# Side-chain replacements in a minibinder against NapF

A phenylalanine, flanked by a threonine and a cysteine in a loop, marks the site that this 63-residue minibinder occupies on the ferredoxin-type protein NapF. All structures and binding effects described here are model predictions, and experiments might show otherwise.

Target sequence: MTTQHSRRDFLRGQPTRPSAPLMRPPGAQSGFSQLCNGCGACARACPEALIIRHEIRQEGPAGGSTPVVDFSKAACTFCGACAAACETGALRSEAVSDWPWRAVITDSCLSLNGISCRSCEDACAPRAIRFRLMTGGRAAPELDTAQCTGCGACAATCPAGAVAFERPAPVAEGSG

Starting binder sequence: SESRRLIREFKRELFKARKNKKAMLRAYKKYEKKVEKLSPEERKRALRAIKNELKFYMKRFGW

A model of the two together, with the target as the first chain:
């Protein structure tokens, strides 16, 4: 079913979200916490070292330590090494391209706060990020979620940590 | 690394070709050849990566 709402799924500026959805590695299946055994094979297989252990109370074979993606230092190439290493089916290779997360530029952006910066635009291979002049001479980033693949390159290069990720609602047609 | 560079170049070519299925497939074949020169492990990962990138566009355009 296609959902048409434009609302973002995350709240800006919160350092911790006990109920926030976790950004699982590419290929993650529904019921991930029930399928993942916490073995760490996905983290060891990732050539970009993107996958870290998230310590959270949850029920399941992995106990309180399950994998999440961290884009703070590197981008995902969607090579699927993580899913290929997964033995429980928690990550499936066929689902790597179903990655649902898209970048959102938060109000911590240096350019929005009067400090010149366009690092995310330069890093964005699909050219989903552009800067538009605003009144007062500042440049505001605009991110086209329809062009974004959710690779995290913009987050990895952002000096202010101003890039968050959300699961956007599907649109009836792609924006071009 | 060389594989990251090739994957990034491919992503940019896909963006340029995003409304033309034949152009996207030509770009894929071009980069499939380029990644053949990588080490066996990098080639394997790069091939999967460019294939998955193409799938993003195919799914997005309903192909």
């Amino acid at each position: 079913m296609t959902t048409q709402h434009s609302r973002r799924d995350f709240l800006r500026g919160q350092p911790t979200r006990p109920s926030a959805p976790l950004m699982r590695p590419p290929g993650a299946q529904s019921g991930f916490s029930q399928l993942c055994n916490g073995c760490g094979a996905c983290a060891r297989a990732c050539p970009e070292a993107l996958i870290i252990r998230h310590e959270i109370r949850q029920e399941g074979p992995a106990g309180g330590s399950t994998p999440v993606v961290d884009f703070s230092k590197a981008a995902c190439t969607f090579c699927g090494a993580c899913a290929a290493a997964c033995e429980t089916g928690a990550l499936r290779s066929e689902a790597v391209s179903d990655w649902p997360w898209r970048a959102v530029i938060t109000d911590s952006c240096l350019s929005l706060n009067g400090i010149s910066c366009r690092s995310c635009e330069d890093a964005c291979a699909p050219r989903a990020i552009r800067f538009r002049l605003m009144t007062g001479g500042r440049a505001a980033p605009e991110l086209d979620t329809a062009q974004c693949t959710g690779c995290g390159a913009c987050a990895a290069t952002c000096p202010a940590g101003a890039v968050a990720f959300e699961r956007p609602a599907p649109v009836a047609e792609g924006s071009g | 690394s060389e594989s990251r560079r090739l994957i990034r170049e491919f992503k940019r070519e896909l963006f340029k070709a995003r409304k033309n299925k034949k152009a996207m497939l030509r770009a894929y074949k071009k980069y499939e050849k380029k990644v053949e020169k990588l080490s066996p492990e990098e080639r394997k990962r790069a091939l999967r990566a460019i294939k998955n990138e193409l799938k993003f566009y195919m799914k997005r355009f309903g192909w």

The binder presents its first and third helices to a surface made mostly of loops. Helix 1 reaches target Glu48, Thr77 and the stretch from Asp122 to Arg127. Helix 3 runs along target Thr77, Phe78 and Cys79 toward Ser97 and Gln147. Each variant is made from the best design so far and compared with it, and every replacement is in the binder.

## K11R

K11R, in helix 1, has a negative predicted effect. Binder Lys11 rests against target Ala125, whereas the arginine variant cannot be placed reliably on the target. The charge is unchanged, so the larger guanidinium group may be the difficulty. The starting design is kept.

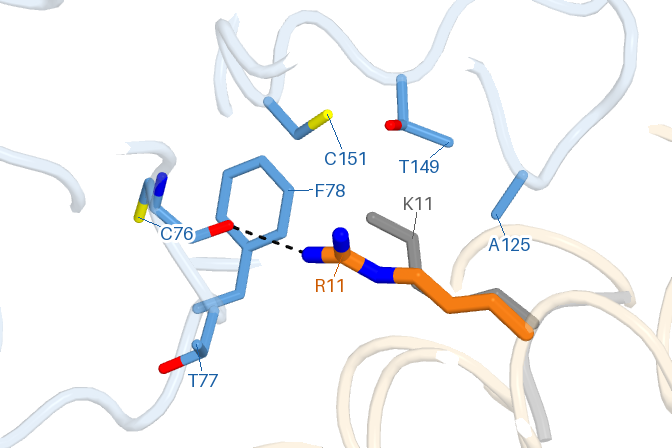
K11R near target Thr77, Ala125 and Cys151, with the old side chain in gray, the new one in orange and target residues in blue. Dashes in these pictures mark polar contacts in a single prediction; some don't hold up in repeat predictions, and the text doesn't count them.

## F56M

The predicted effect of F56M, in helix 3, is positive. Binder Phe56 lies against target Phe78, Ser97 and Trp99. Methionine keeps Phe78 and Ser97 but trades Trp99 for Thr149, suggesting that a flexible nonpolar chain fits between these loops better than a rigid ring. This variant becomes the best design so far.

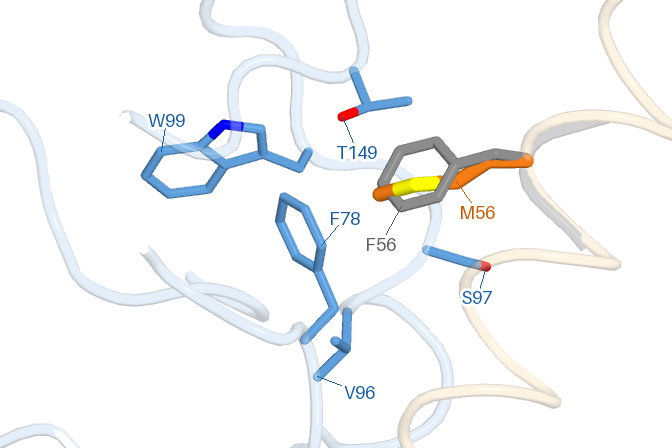
F56M with target Phe78, Ser97, Trp99 and Thr149.

## F15W

F15W, in helix 1, has a negative predicted effect. In the best design so far, Phe15 contacts target Pro126, Arg127 and Gln147. Tryptophan retains Pro126 and Arg127 but loses Gln147, and binder Arg48 no longer leans on target Cys79. The larger ring may shift the binder enough to loosen both helices, and Phe15 stays.

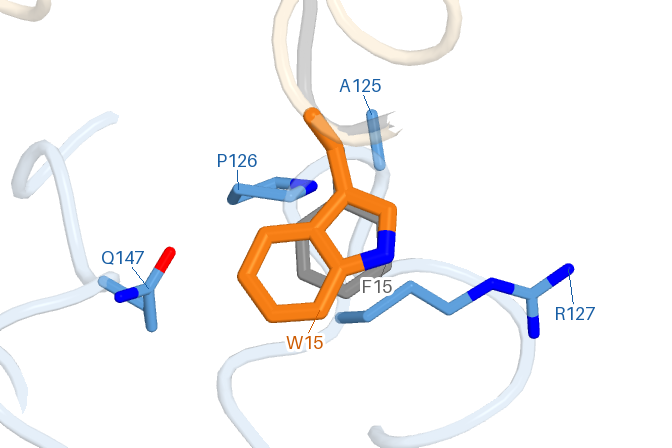
F15W with target Pro126, Arg127 and Gln147.

## F15N

For F15N, the predicted effect is negative. Asparagine makes no lasting contact with the target, and the binder adopts a different orientation. A short polar side chain probably cannot substitute for the ring that covers target Pro126 and Arg127. It is not adopted.

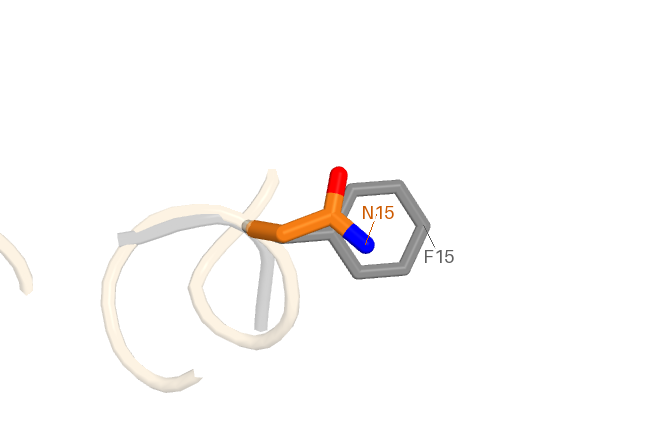
F15N, with the old binder overlaid on the new pose and no target residue close enough to be drawn.

## Y57L

Y57L, in helix 3, has a strongly negative predicted effect. Binder Tyr57 only grazes target Pro126, Gln147 and Thr149, yet with leucine the complex has no dependable arrangement. Such light contacts do not explain so large a loss. Tyrosine is retained.

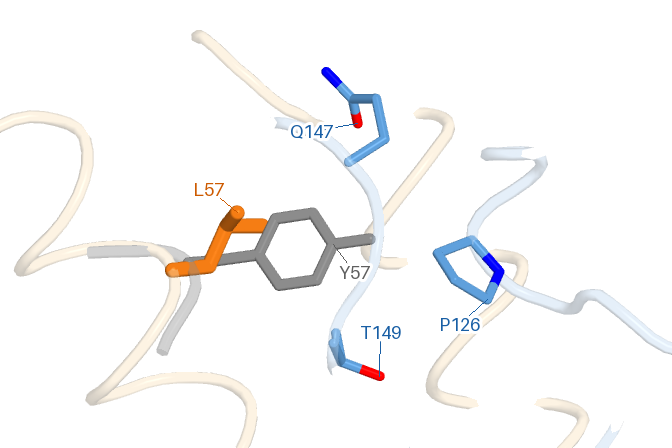
Y57L overlaid on the earlier design's pose, with target Pro126, Gln147 and Thr149.

## F15L

With F15L, the predicted effect is strongly negative, and the binder's position becomes uncertain. Leucine is hydrophobic but lacks the flat face that phenylalanine offers to target Pro126, Arg127 and Gln147. Aromatic rings often pair well with proline and arginine, which may be what is missed in this discarded variant.

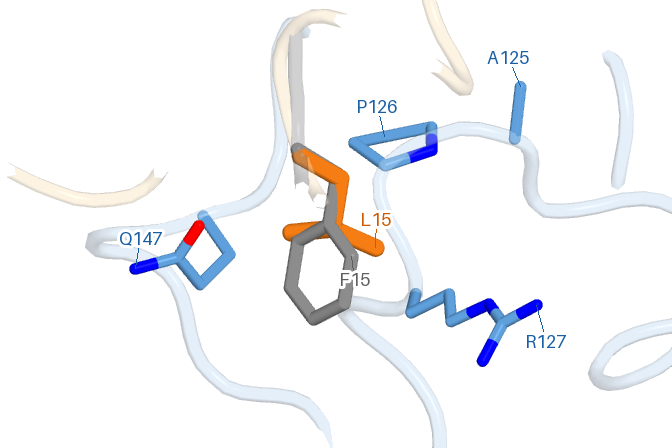
F15L overlaid on the earlier design's pose, with target Pro126, Arg127 and Gln147.

## R60V

R60V, near the end of helix 3, has a strongly negative predicted effect. In the best design so far, Arg60 touches target Ala146 and hydrogen-bonds to the backbone of Ala146 and Cys148, while lying near the like charge of target Arg102. Valine removes the charge but cannot form side-chain hydrogen bonds, a plausible reason why no reliable complex emerges. It is set aside.

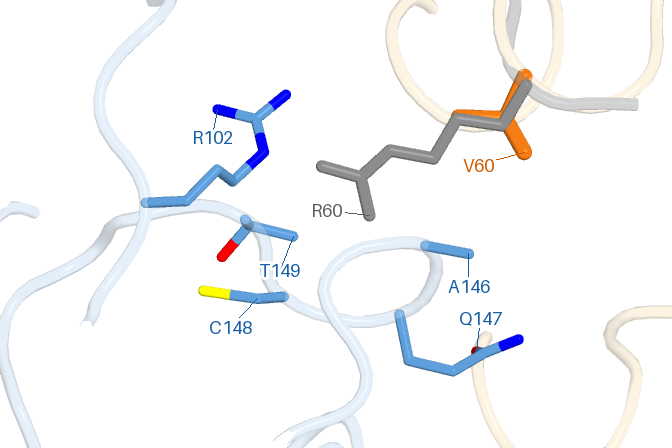
R60V overlaid on the earlier design's pose, with target Arg102, Ala146 and Cys148.

## M56K

The predicted effect of M56K is strongly negative. Binder Met56 nestles against target Phe78, Ser97 and Thr149, but the lysine variant has no well-defined placement. Lysine is similarly long and flexible, so the likely cost is putting a charge into a partly nonpolar pocket. Methionine stays.

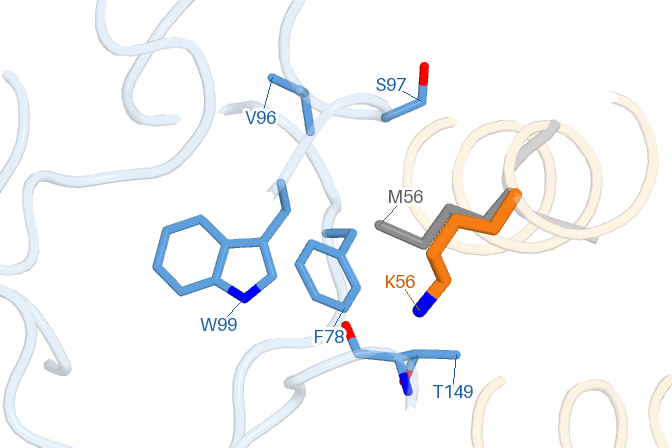
M56K overlaid on the earlier design's pose, with target Phe78, Ser97 and Thr149.

## R8K

R8K, in helix 1, has a strongly negative predicted effect. Binder Arg8 hydrogen-bonds to the backbone of target Asp122 and Ala123, and with lysine the docking becomes unreliable. Since the positive charge is preserved, arginine's reach or its forked hydrogen-bonding tip may be what matters. Arginine is kept.

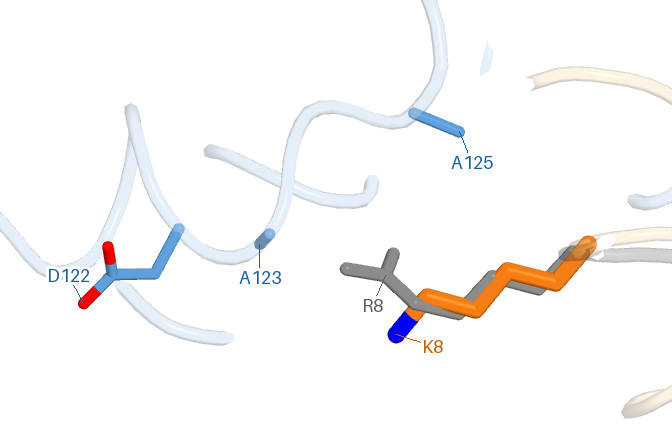
R8K with target Asp122, Ala123 and Ala125.

## F15I

For F15I, the predicted effect is strongly negative, with no trustworthy binding geometry. Isoleucine branches close to the backbone and presumably cannot spread over target Pro126 and Arg127 as the ring does. Like leucine, it suggests that hydrophobicity alone is insufficient here, and it is dropped.

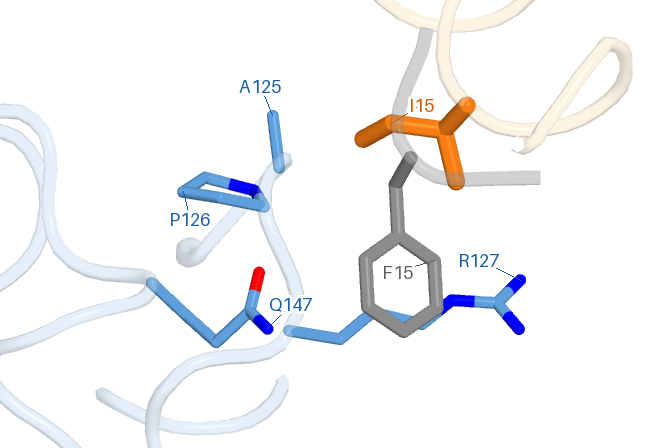
F15I with target Pro126, Arg127 and Gln147.

## R60E

R60E has a strongly negative predicted effect. Glutamate could in principle pair with target Arg102, but the variant finds no settled position. A carboxylate cannot donate hydrogen bonds to backbone carbonyls, so losing arginine's links to target Ala146 and Cys148 may outweigh any attraction. The best design so far is unchanged.

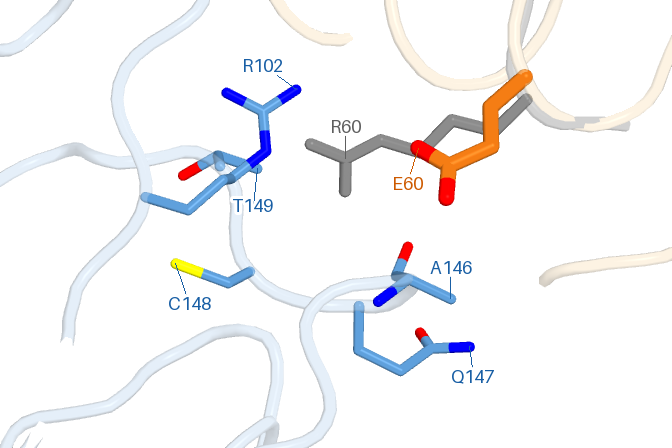
R60E overlaid on the earlier design's pose, with target Arg102, Ala146 and Cys148.

## R8A

With R8A, the predicted effect is strongly negative. Alanine cannot reproduce arginine's hydrogen bonds to the backbone of target Asp122 and Ala123, and the modelled complex is poorly defined. Together with the lysine result, this suggests that the design at this stage relies on arginine specifically, so Arg8 remains.

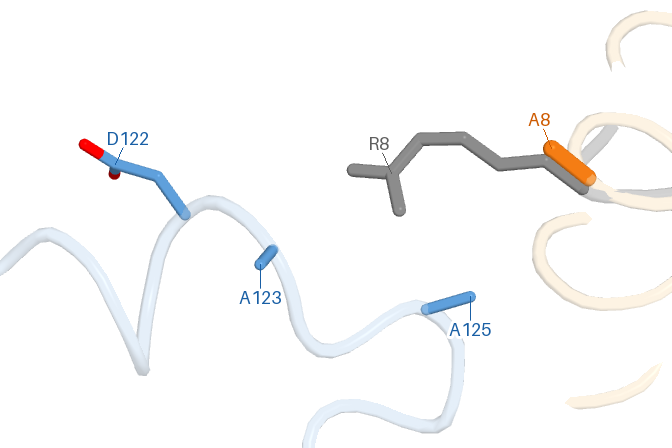
R8A overlaid on the earlier design's pose, with target Asp122, Ala123 and Ala125.

## A49M

A49M, in helix 3, has a strongly negative predicted effect. Binder Ala49 sits directly against target Thr77 and Cys79, and no credible arrangement is found with methionine. The helix probably approaches this loop too closely to admit a long side chain. Alanine is retained.

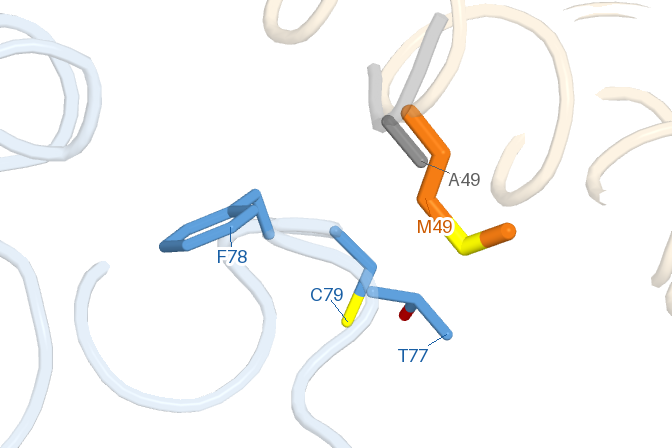
A49M with target Thr77, Phe78 and Cys79.

## R60N

The predicted effect of R60N is positive. Asparagine preserves the contact with target Ala146 and the hydrogen bonds to the backbone of Ala146 and Cys148. It also hydrogen-bonds to target Arg102, where arginine faced a like charge, and binder Lys59 gains a bond to the backbone of target Ser97.

A neutral amide can both donate and accept hydrogen bonds, which may explain its advantage over valine and glutamate. The best design so far now carries F56M+R60N.

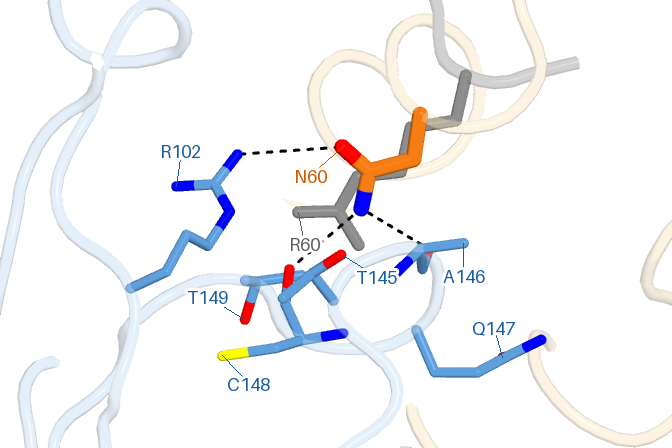
R60N with target Arg102, Ala146, Gln147 and Cys148.

## K11R on the F56M+R60N design

In this background, K11R has a negative predicted effect. Arginine keeps lysine's contact with target Ala125, reaches Cys151 and hydrogen-bonds to the backbone of Cys76. However, binder Asn52 loses its contact with target Ser97, and binder Asn60 no longer rests against Ala146. The bulkier group may gain locally at the expense of seating helix 3, and Lys11 stays.

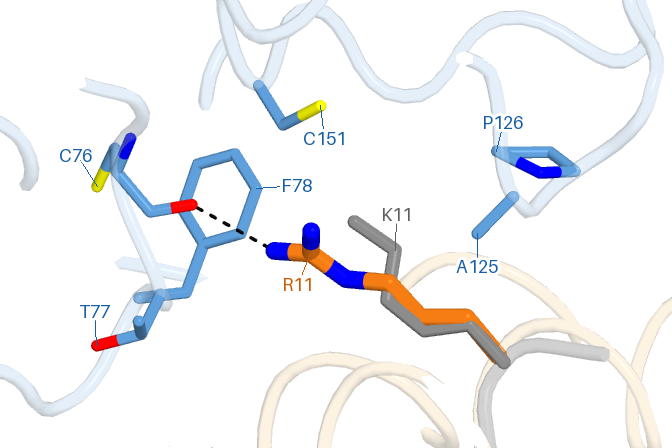
K11R with target Cys76, Ala125 and Cys151.

## E53N

E53N, in helix 3, has a strongly positive predicted effect. Binder Glu53 lies against target Phe78, whereas asparagine hydrogen-bonds to the backbone of Thr77. Binder Arg45 gains contact with target Ala81, and binder Tyr57 settles onto Pro126 and Thr149. Exchanging a carboxylate beside an aromatic ring for a shorter, neutral amide plausibly lets the helix sit more snugly.

The gain comes even though binder Arg8 loses its backbone bonds to target Asp122 and Ala123, and binder Phe15 loses Gln147. Those contacts therefore seem dispensable in this setting. The replacement is carried forward.

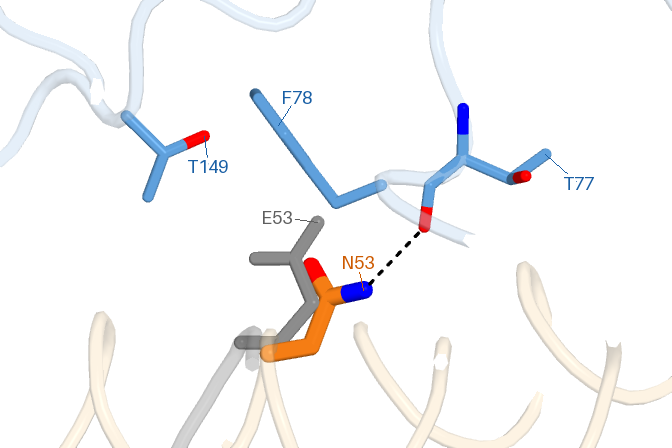
E53N with target Thr77, Phe78 and Thr149.

## The resulting design

The best design overall carries E53N+F56M+R60N, all in helix 3. It is predicted to bind far better than the starting design, and its interface is modelled with confidence.

Final binder sequence: SESRRLIREFKRELFKARKNKKAMLRAYKKYEKKVEKLSPEERKRALRAIKNNLKMYMKNFGW

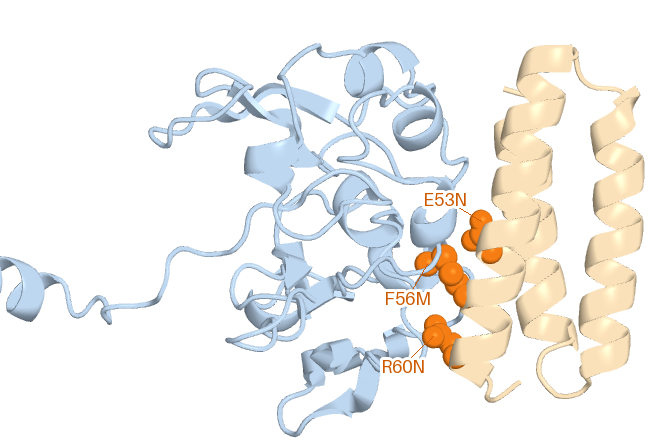
The whole final complex, with the target in pale blue, the binder in pale orange and the side chains that differ from the start as orange spheres.

## What the predictions favor at this site

Along helix 3, the predictions favor neutral amides that hydrogen-bond to the target's loop backbone. Binder Asn53 meets target Thr77, binder Asn60 meets Ala146 through Cys148, and the original Asn52 meets Phe78. Position 56 suits a flexible, uncharged methionine against target Phe78 and Thr149. Position 49 appears to need a small residue against Thr77 and Cys79, and position 57 prefers tyrosine to leucine beside Pro126 and Thr149.

On helix 1, phenylalanine is the best residue tried at position 15, over target Pro126 and Arg127, and lysine is preferred at position 11, beside Ala125. Arginine is favored at position 8, although it was not varied after E53N removed its hydrogen bonds. The modelled interface also includes a salt bridge from binder Arg4 to target Glu48 and backbone bonds from binder Arg12 and Arg48 to target Asp122 and Cys79, respectively. These positions were not varied.

The predictions argue against added bulk at positions 11, 15 and 49, and against nonaromatic residues at 15. They also disfavor valine at 60 and the charged residues tried at 53, 56 and 60, where a neutral side chain of suitable shape and polarity does better.